# Side-chain changes in a nanobody against RidA

The target is the bacterial enamine deaminase RidA.

Target sequence: MSISEVYSKKLNTPLGVFSQAIKVTDPKELLFVSGLTSRAPSGEVVGVGDVKVQTETILENMKSILEEAGGSLADIVKLTVFIRDMEQFDDIHEVRKRYFSAPLPASSMFEVSRLVDKELLIEIEAIAAIGQSGR

Starting nanobody, numbered sequentially along the chain: QVQLVESGGGLVQPGGSLRLSCAASRSISGVLIVGWYRQAPGKERESVASHFLKSLTEYADSVKGRFTISRDNAKNTVYLQMNSLKPEDTAVYYCTTQNYGGQFGSWGQGTQVTVSS

Co-folded model of the target and the binder:
């Protein structure tokens, strides 16, 4: 399995925490991670009013799911990020930069009118490619 | 379409300073990321500095502490203050604006910076 960036010089080079595209060759498994929100195991919202804490909580929970599947955040090839307020972009970017390194996942970010709980500021879903060598 | 025009380049001695300007034809208020790239002859274009929606900034390691990016939304202008210039900073400098969501922004024709010993 290989994961590589596809880049066109005819497009602007991304400055955000994402790649223009990610190509996956011969993945053994694809993992589809449900949209995660900032919740403790109790179901309580973590970081009410604090988008940085909510983003951190989501990414730590995502890391835990990937570990159970035999992978890591480096195996994420696509993120979709739903946010309540685009004015919080800087804070979300700053956190995401701490959790990802090249090749960065492909990514979309959307401002939405609501998430399922009024205290939730951000939700992130992901697709990961998990590779295993040999038998 | 946003048109971007860079200016302020020139010839400068090592250790000198330049301030680059990038004038935008439309409002940059609400633009998620503005930034500067540079390209030396025969080299890949590289990101130099980024300014995000509010006040967050990021820099390439090679320029950190020497370059400062800023934006003035009222003037629709992005700046790059370049201090302690080195011959390795010689390049054409381009400014850019970027959106998220699969769209990529624009960049201008560039302004030449030459640092000669």
């Amino acid at each position: 399995m290989s994961i590589s960036e596809v880049y066109s010089k005819k497009l602007n080079t991304p400055l955000g925490v994402f790649s223009q595209a990610i190509k996956v060759t011969d993945p053994k498994e694809l993992l589809f991670v449900s949209g995660l929100t900032s919740r403790a195991p109790s179901g309580e919202v973590v970081g009410v009013g604090d988008v940085k804490v909510q983003t951190e909580t989501i990414l730590e929970n995502m890391k835990s799911i990937l570990e159970e599947a035999g992978g890591s955040l480096a195996d994420i090839v696509k993120l979709t990020v739903f946010i309540r307020d685009m004015e919080q972009f800087d804070d979300i970017h700053e956190v995401r930069k701490r959790y990802f390194s090249a090749p960065l996942p492909a990514s979309s970010m959307f401002e939405v009118s609501r998430l399922v709980d009024k205290e939730l500021l951000i939700e992130i879903e992901a697709i990961a490619a998990i590779g295993q060598s040999g038998r | 379409q946003v048109q971007l025009v860079e200016s302020g380049g020139g010839l400068v001695q090592p250790g000198g300073s330049l301030r680059l300007s990038c004038a935008a034809s439309r409002s940059i208020s609400g633009v998620l990321i503005v930034g500067w790239y540079r390209q030396a002859p025969g080299k890949e274009r590289e990101s130099v500095a980024s300014h995000f929606l509010k006040s967050l900034t990021e820099y390439a390691d090679s320029v950190k502490g020497r370059f400062t990016i800023s934006r003035d939304n009222a003037k629709n202008t992005v700046y790059l203050q370049m201090n302690s210039l080195k011959p390795e900073d010689t390049a054409v400098y381009y400014c850019t604006t970027q959106n998220y969501g699969g769209q990529f922004g624009s960049w201008g024709q560039g302004t030449q910076v030459t640092v000669s010993s």

All structures and binding outcomes here are computed predictions, not measurements.

Candidate 1. Taken on its own, G102→A appears neutral for predicted binding. This CDR3 position makes no lasting contact with the target as either glycine or alanine, so the added methyl group has nothing to engage. Nearby, binder Y100 gains a hydrogen bond to target R96, while binder Q98 loses its packing against target P14. The starting design remains the parent, the best design so far and the base for the next change.

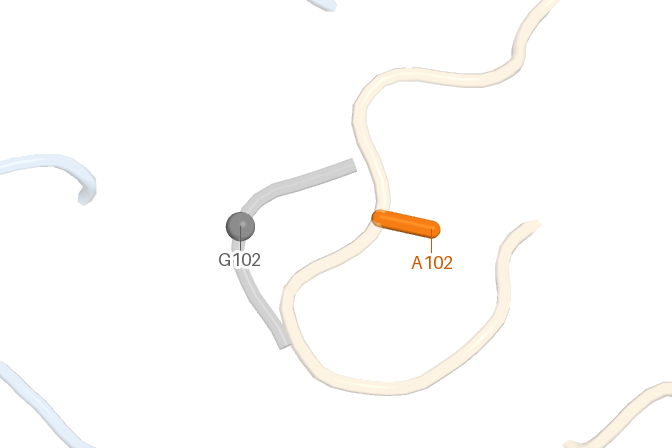
G102→A with the old binder laid onto the new pose, the old side chain in gray and the new in orange; target residues, blue in these close-ups, are too distant to be drawn here. These views use one predicted model apiece and draw its polar contacts as dashes; the text follows the consensus of the predictions, so the two can differ.

Candidate 2. The L56→K variant is predicted to perform far worse than the parent. In CDR2, L56 lies against D90, H93 and E94 on a target helix, and its backbone forms a hydrogen bond to D90. Lysine might seem a good partner for those acids, but the variant has no reliable modelled pose. The site may value leucine's compact, nonpolar shape more than an opposite charge. L56 stays.

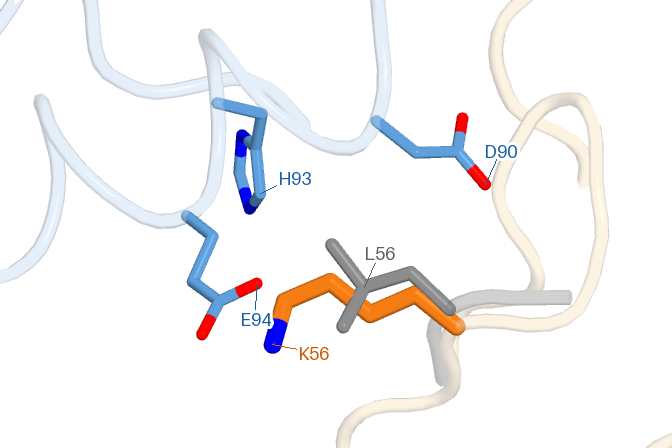
L56→K, shown with target D90, H93 and E94.

Candidate 3. If I33→L + E58→Y + G105→A is applied, predicted binding falls sharply. In the parent, I33 in CDR1 touches target L15 and F89, and G105 in CDR3 only grazes target N12. E58 in CDR2 forms a hydrogen bond to target H93 and a salt bridge with target K97. Tyrosine cannot supply that charge pairing, a plausible cost, but the variant's placement is uncertain and the changes cannot be judged separately. None is kept.

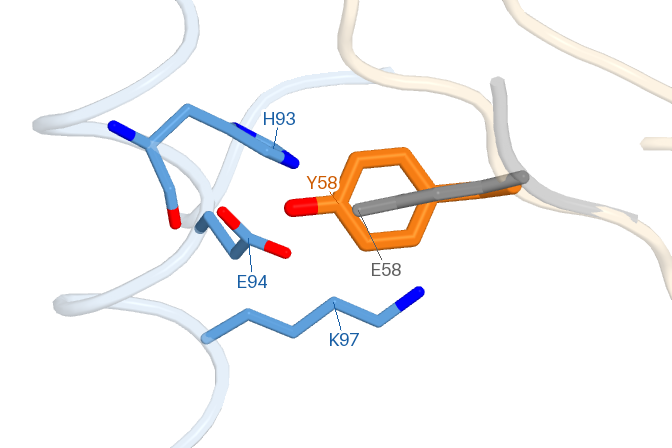
E58→Y laid onto the earlier design's pose, with target H93, E94 and K97.

Candidate 4. Taken together, V34→I + L56→M + N99→D appears to strongly disfavor predicted binding. V34 in CDR1 only brushes target L15, and N99 in CDR3 has no stable contact, leaving L56 as the one well-engaged residue changed. Methionine is nonpolar but unbranched and more flexible, so it may fit the target helix less well. With no dependable pose, harm from the other changes is also possible. The parent stands.

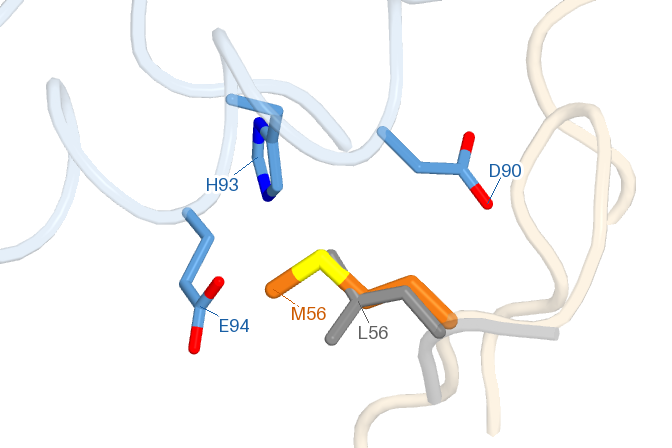
L56→M beside target D90, H93 and E94.

Candidate 5. The G35→P + F104→L + S106→Y variant performs on par with the parent in the prediction. In CDR3, F104 rests against target L11, F18 and Q20, whereas the smaller leucine meets N12. Neither P35 in CDR1 nor Y106 in CDR3 keeps its predecessor's faint contact. Binder Y100 gains hydrogen bonds to target R96 and S107, while binder L32, I33 and L53 lose some packing around target M86 and F89. Gains and losses may cancel, and the changes are dropped.

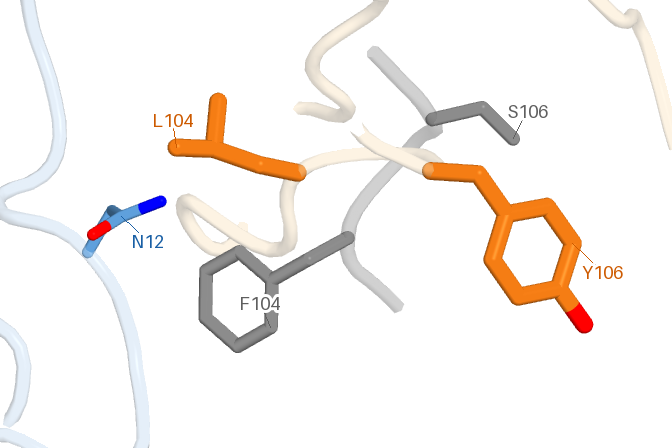
F104→L and S106→Y near target N12, with the old binder laid onto the new pose.

Candidate 6. With I33→T + T96→S + Y100→F, binding is expected to go down. The parent's Y100 reaches from CDR3 to target G16, F18, F89 and M109 and forms a hydrogen bond to the V17 backbone. Phenylalanine keeps the ring but lacks the hydroxyl. Threonine makes position 33 more polar beside target L15 and F89, and serine trims T96, a CDR3 hydrogen-bond partner of target N12. Any of these could matter, and no trustworthy pose distinguishes them. The parent is retained.

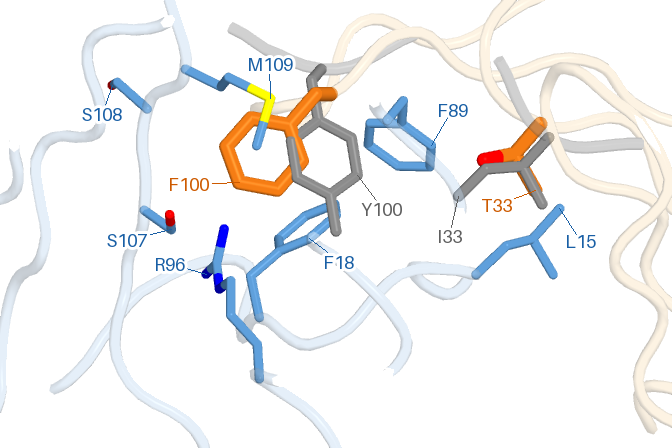
Y100→F and I33→T, with target L15, F18, F89, R96, S107, S108 and M109.

Candidate 7. By itself, L56→E appears to disfavor predicted binding, and the variant cannot be placed with confidence. Glutamate would bring a negative charge next to target D90 and E94. Repulsion cannot be the whole lesson, though, since lysine fares even worse. The loss of leucine's fit against the helix is the simpler common explanation, and L56 stays.

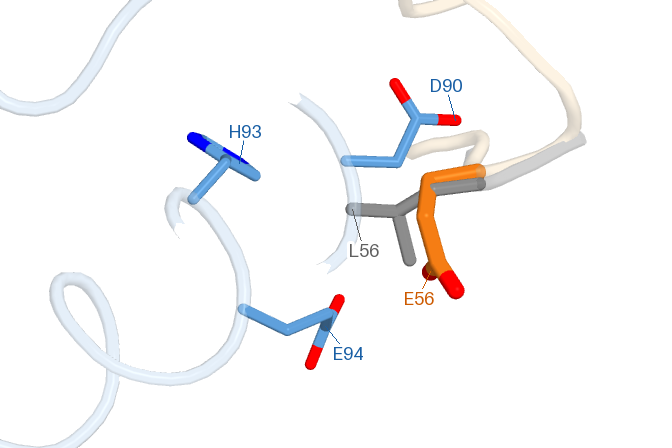
L56→E next to target D90, H93 and E94.

Candidate 8. The F104→P variant is predicted to perform about as well as the parent. Proline gives up the aromatic ring's packing and only skims target L11 and N12. Binder G105 gains a backbone-to-backbone hydrogen bond with target K10, and binder E58 loses its packing against target H93. Together with candidate 5, this suggests that the large ring at 104 is dispensable despite its contacts. The parent is unchanged.

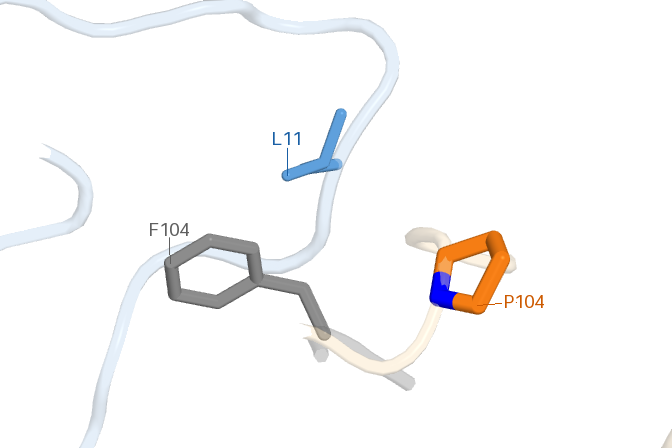
F104→P near target L11, with the old binder laid onto the new pose.

Candidate 9. If F52→G + S55→G + G101→S is applied, predicted binding drops steeply. F52 in CDR2 sits against target F89 and H93, S55 bonds to target D90 through its backbone, and G101 in CDR3 just reaches target M109. The glycines remove an aromatic surface and probably loosen the loop that holds D90. That is only an inference, since the changes come together and yield no reliable pose. All are discarded.

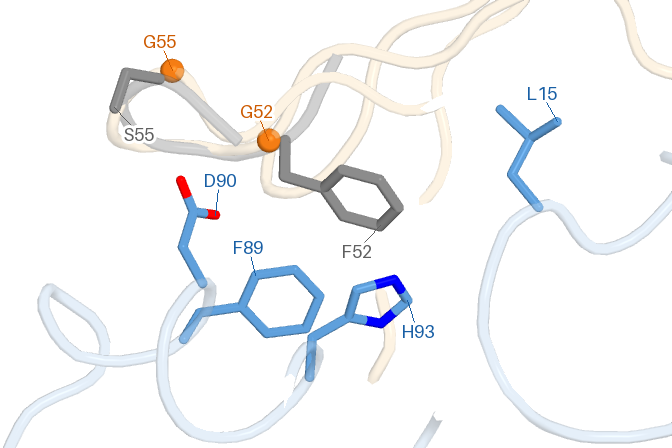
F52→G and S55→G, with target L15, F89, D90 and H93.

Candidate 10. As a set, S55→Y + G102→A + F104→Q appears to favor predicted binding. Y55 keeps the backbone hydrogen bond to target D90, lies against that residue, and adds hydrogen bonds to target D91 and E94. Tyrosine's length and hydroxyl plausibly suit this acidic surface. Q104 trades aromatic packing for a backbone hydrogen bond to target N12, while A102 still has no lasting contact. Binder Y100 gains packing against target V17, though binder I33, E58 and T96 lose contacts. Y55 is an attractive explanation, but it is not tested alone. This candidate becomes the parent.

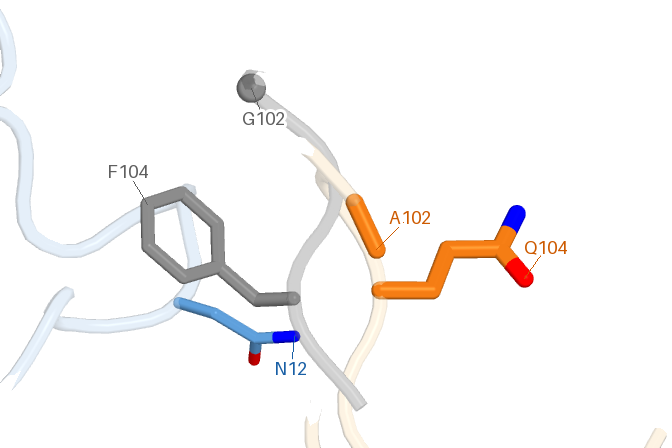
F104→Q and G102→A near target N12, with the old binder laid onto the new pose.

Candidate 11. The L32→K + F52→H + Y55→R variant is predicted to perform far worse than the new parent. L32 in CDR1 nestles against target M86 and F89, and F52 against target V17, F89 and H93. Lysine and histidine bring polarity to this largely nonpolar patch. Arginine could in principle pair with the acids around Y55, but no credible pose emerges to show that or to single out a cause. The parent stands.

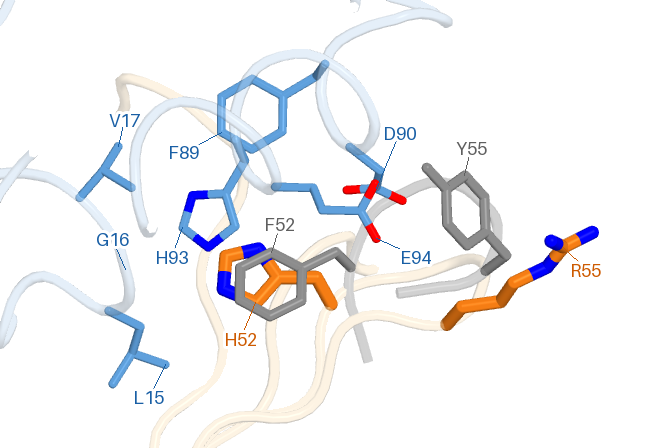
F52→H and Y55→R, with target L15, G16, V17, F89, D90, H93 and E94.

Candidate 12. If I33→F is applied, binding is expected to fall sharply. I33 makes only light contact with target L15 and V17 in this parent, yet enlarging it leaves the pose unresolved. The leucine and threonine variants also fared poorly, although with other changes present. Isoleucine's particular shape may fit this space or support the neighboring binder loops, and it is kept.

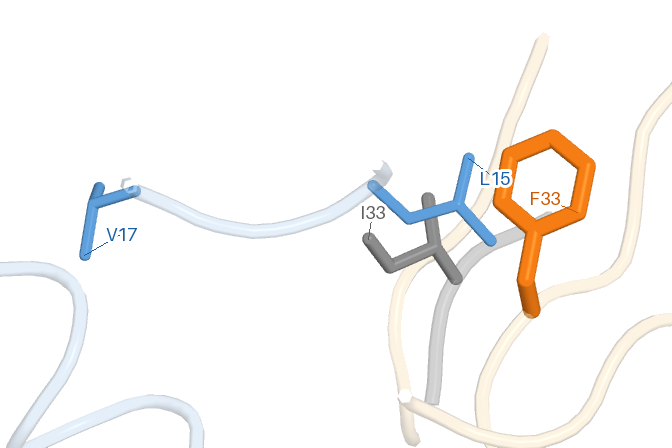
I33→F beside target L15 and V17.

Candidate 13. In combination, L32→F + Y55→S + Q103→N appears to strongly disfavor predicted binding. F32 touches the same target residues as leucine, M86 and F89, and N103 in CDR3 remains at the fringe near target L11. S55 keeps the backbone bond to target D90 but loses tyrosine's packing and its hydrogen bonds to D91 and E94. Binder I33 regains target F89, while binder Y100 loses its packing against target V17. The result fits a useful role for Y55, though the larger F32 could also be a burden. The parent is retained.

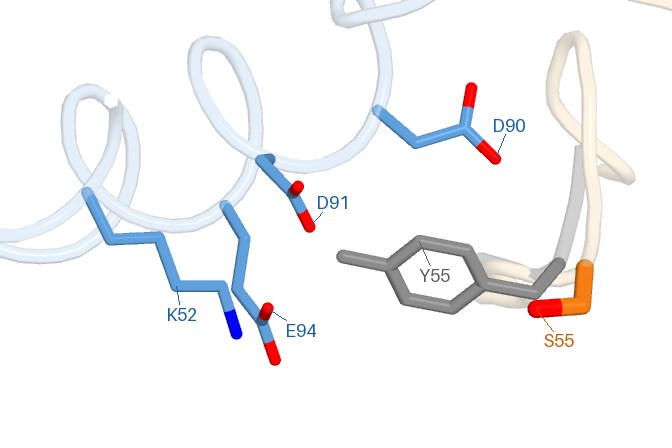
Y55→S, shown with target K52, D90, D91 and E94.

Candidate 14. The L32→Y + L53→H + E58→N variant performs far worse than the parent in the prediction. L32 and the CDR2 residue L53 both lean on target F89, and L53 also touches target E87 and bonds to target D90 through its backbone. The replacements put polar rings at these leucine sites and remove the charge that pairs E58 with target K97. The pose is too uncertain to apportion the loss, and nothing is carried forward.

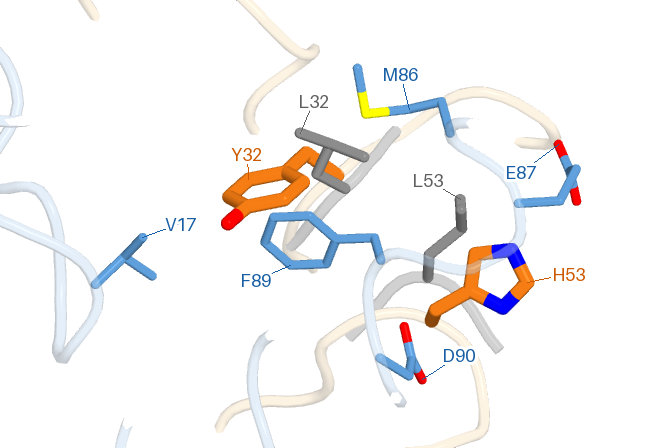
L53→H and L32→Y laid onto the earlier design's pose, with target V17, M86, E87, F89 and D90.

Candidate 15. With G101→S + Q103→N + Q104→S, predicted binding goes up. N103 now settles against target L11 and S101 brushes target F18, while S104 gives up the backbone bond to target N12. Binder Y100 trades packing against target V17 for contact with G16 and a hydrogen bond to the V17 backbone. Binder I33 regains target F89, and binder Y55 loses its bond to target E94. These shifts do not clearly explain the gain, though CDR3 may sit better overall. G101→S and Q103→N both appeared in poorer candidates, a reminder that a group's outcome need not apply to each member. This candidate becomes the parent.

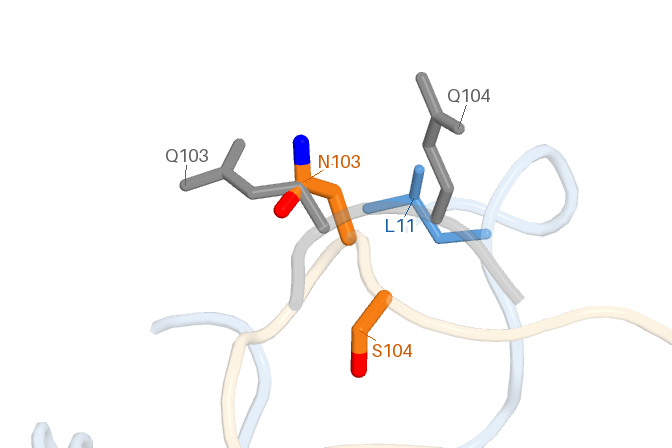
Q104→S and Q103→N near target L11, with the old binder laid onto the new pose.

Candidate 16. Taken on its own, T96→V appears to favor predicted binding. Valine has nearly threonine's shape, with a methyl in place of the hydroxyl, and it exchanges a hydrogen bond to target N12 for packing against target P14. A nonpolar group probably suits that proline ring better, which also fits the poorer showing of the serine-containing candidate 6. Binder Y100 gains packing and a hydrogen bond at target S107, and binder I33 shifts from target F89 to V17. Binder E58 and Q98 lose hydrogen bonds to target H93 and T13, respectively. The change is kept.

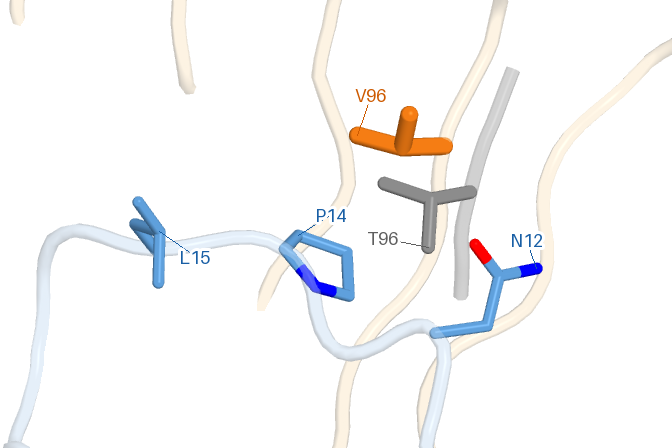
T96→V, shown with target N12, P14 and L15.

Candidate 16 is the best design overall, with a confidently modelled interface and predicted binding far better than the start. It carries S55→Y + T96→V + G101→S + G102→A + Q103→N + F104→S.

Final sequence: QVQLVESGGGLVQPGGSLRLSCAASRSISGVLIVGWYRQAPGKERESVASHFLKYLTEYADSVKGRFTISRDNAKNTVYLQMNSLKPEDTAVYYCVTQNYSANSGSWGQGTQVTVSS

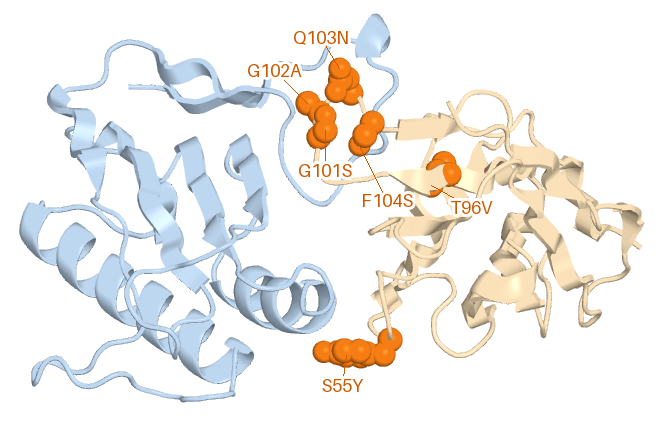
The whole final complex, with the target in pale blue, the binder in pale orange and the side chains that differ from the start as orange spheres.

Against RidA, the predictions favor a CDR2 that fits closely along the target helix from F89 to K97. The backbone of binder residues 53 to 56 holds target D90, and binder K54 and E58 pair with target E87 and K97. Leucine is preferred at binder position 56, and tyrosine at 55 reaches target D91 and E94. Around target F89, the favored binder side chains are the nonpolar L32, F52 and L53, with I33 nearby against target V17.

In CDR3, the predictions favor keeping Y100, whose ring lies among target V17, F18, F89 and M109 and whose hydroxyl can account for the bonds to R96 and S107. Target P14 suits a small nonpolar residue at binder position 96, joined by binder Q98 and the framework residues Y37 and W107. Binder positions 101 to 104 appear more tolerant, and modest side chains serve well there.

The clearest things to avoid are a charge of either sign at binder position 56 and a bulky ring at 33. Combinations that strip or polarize the binder residues around target F89, or remove the charge of binder E58, are also predicted to do poorly, although those changes are never tested alone.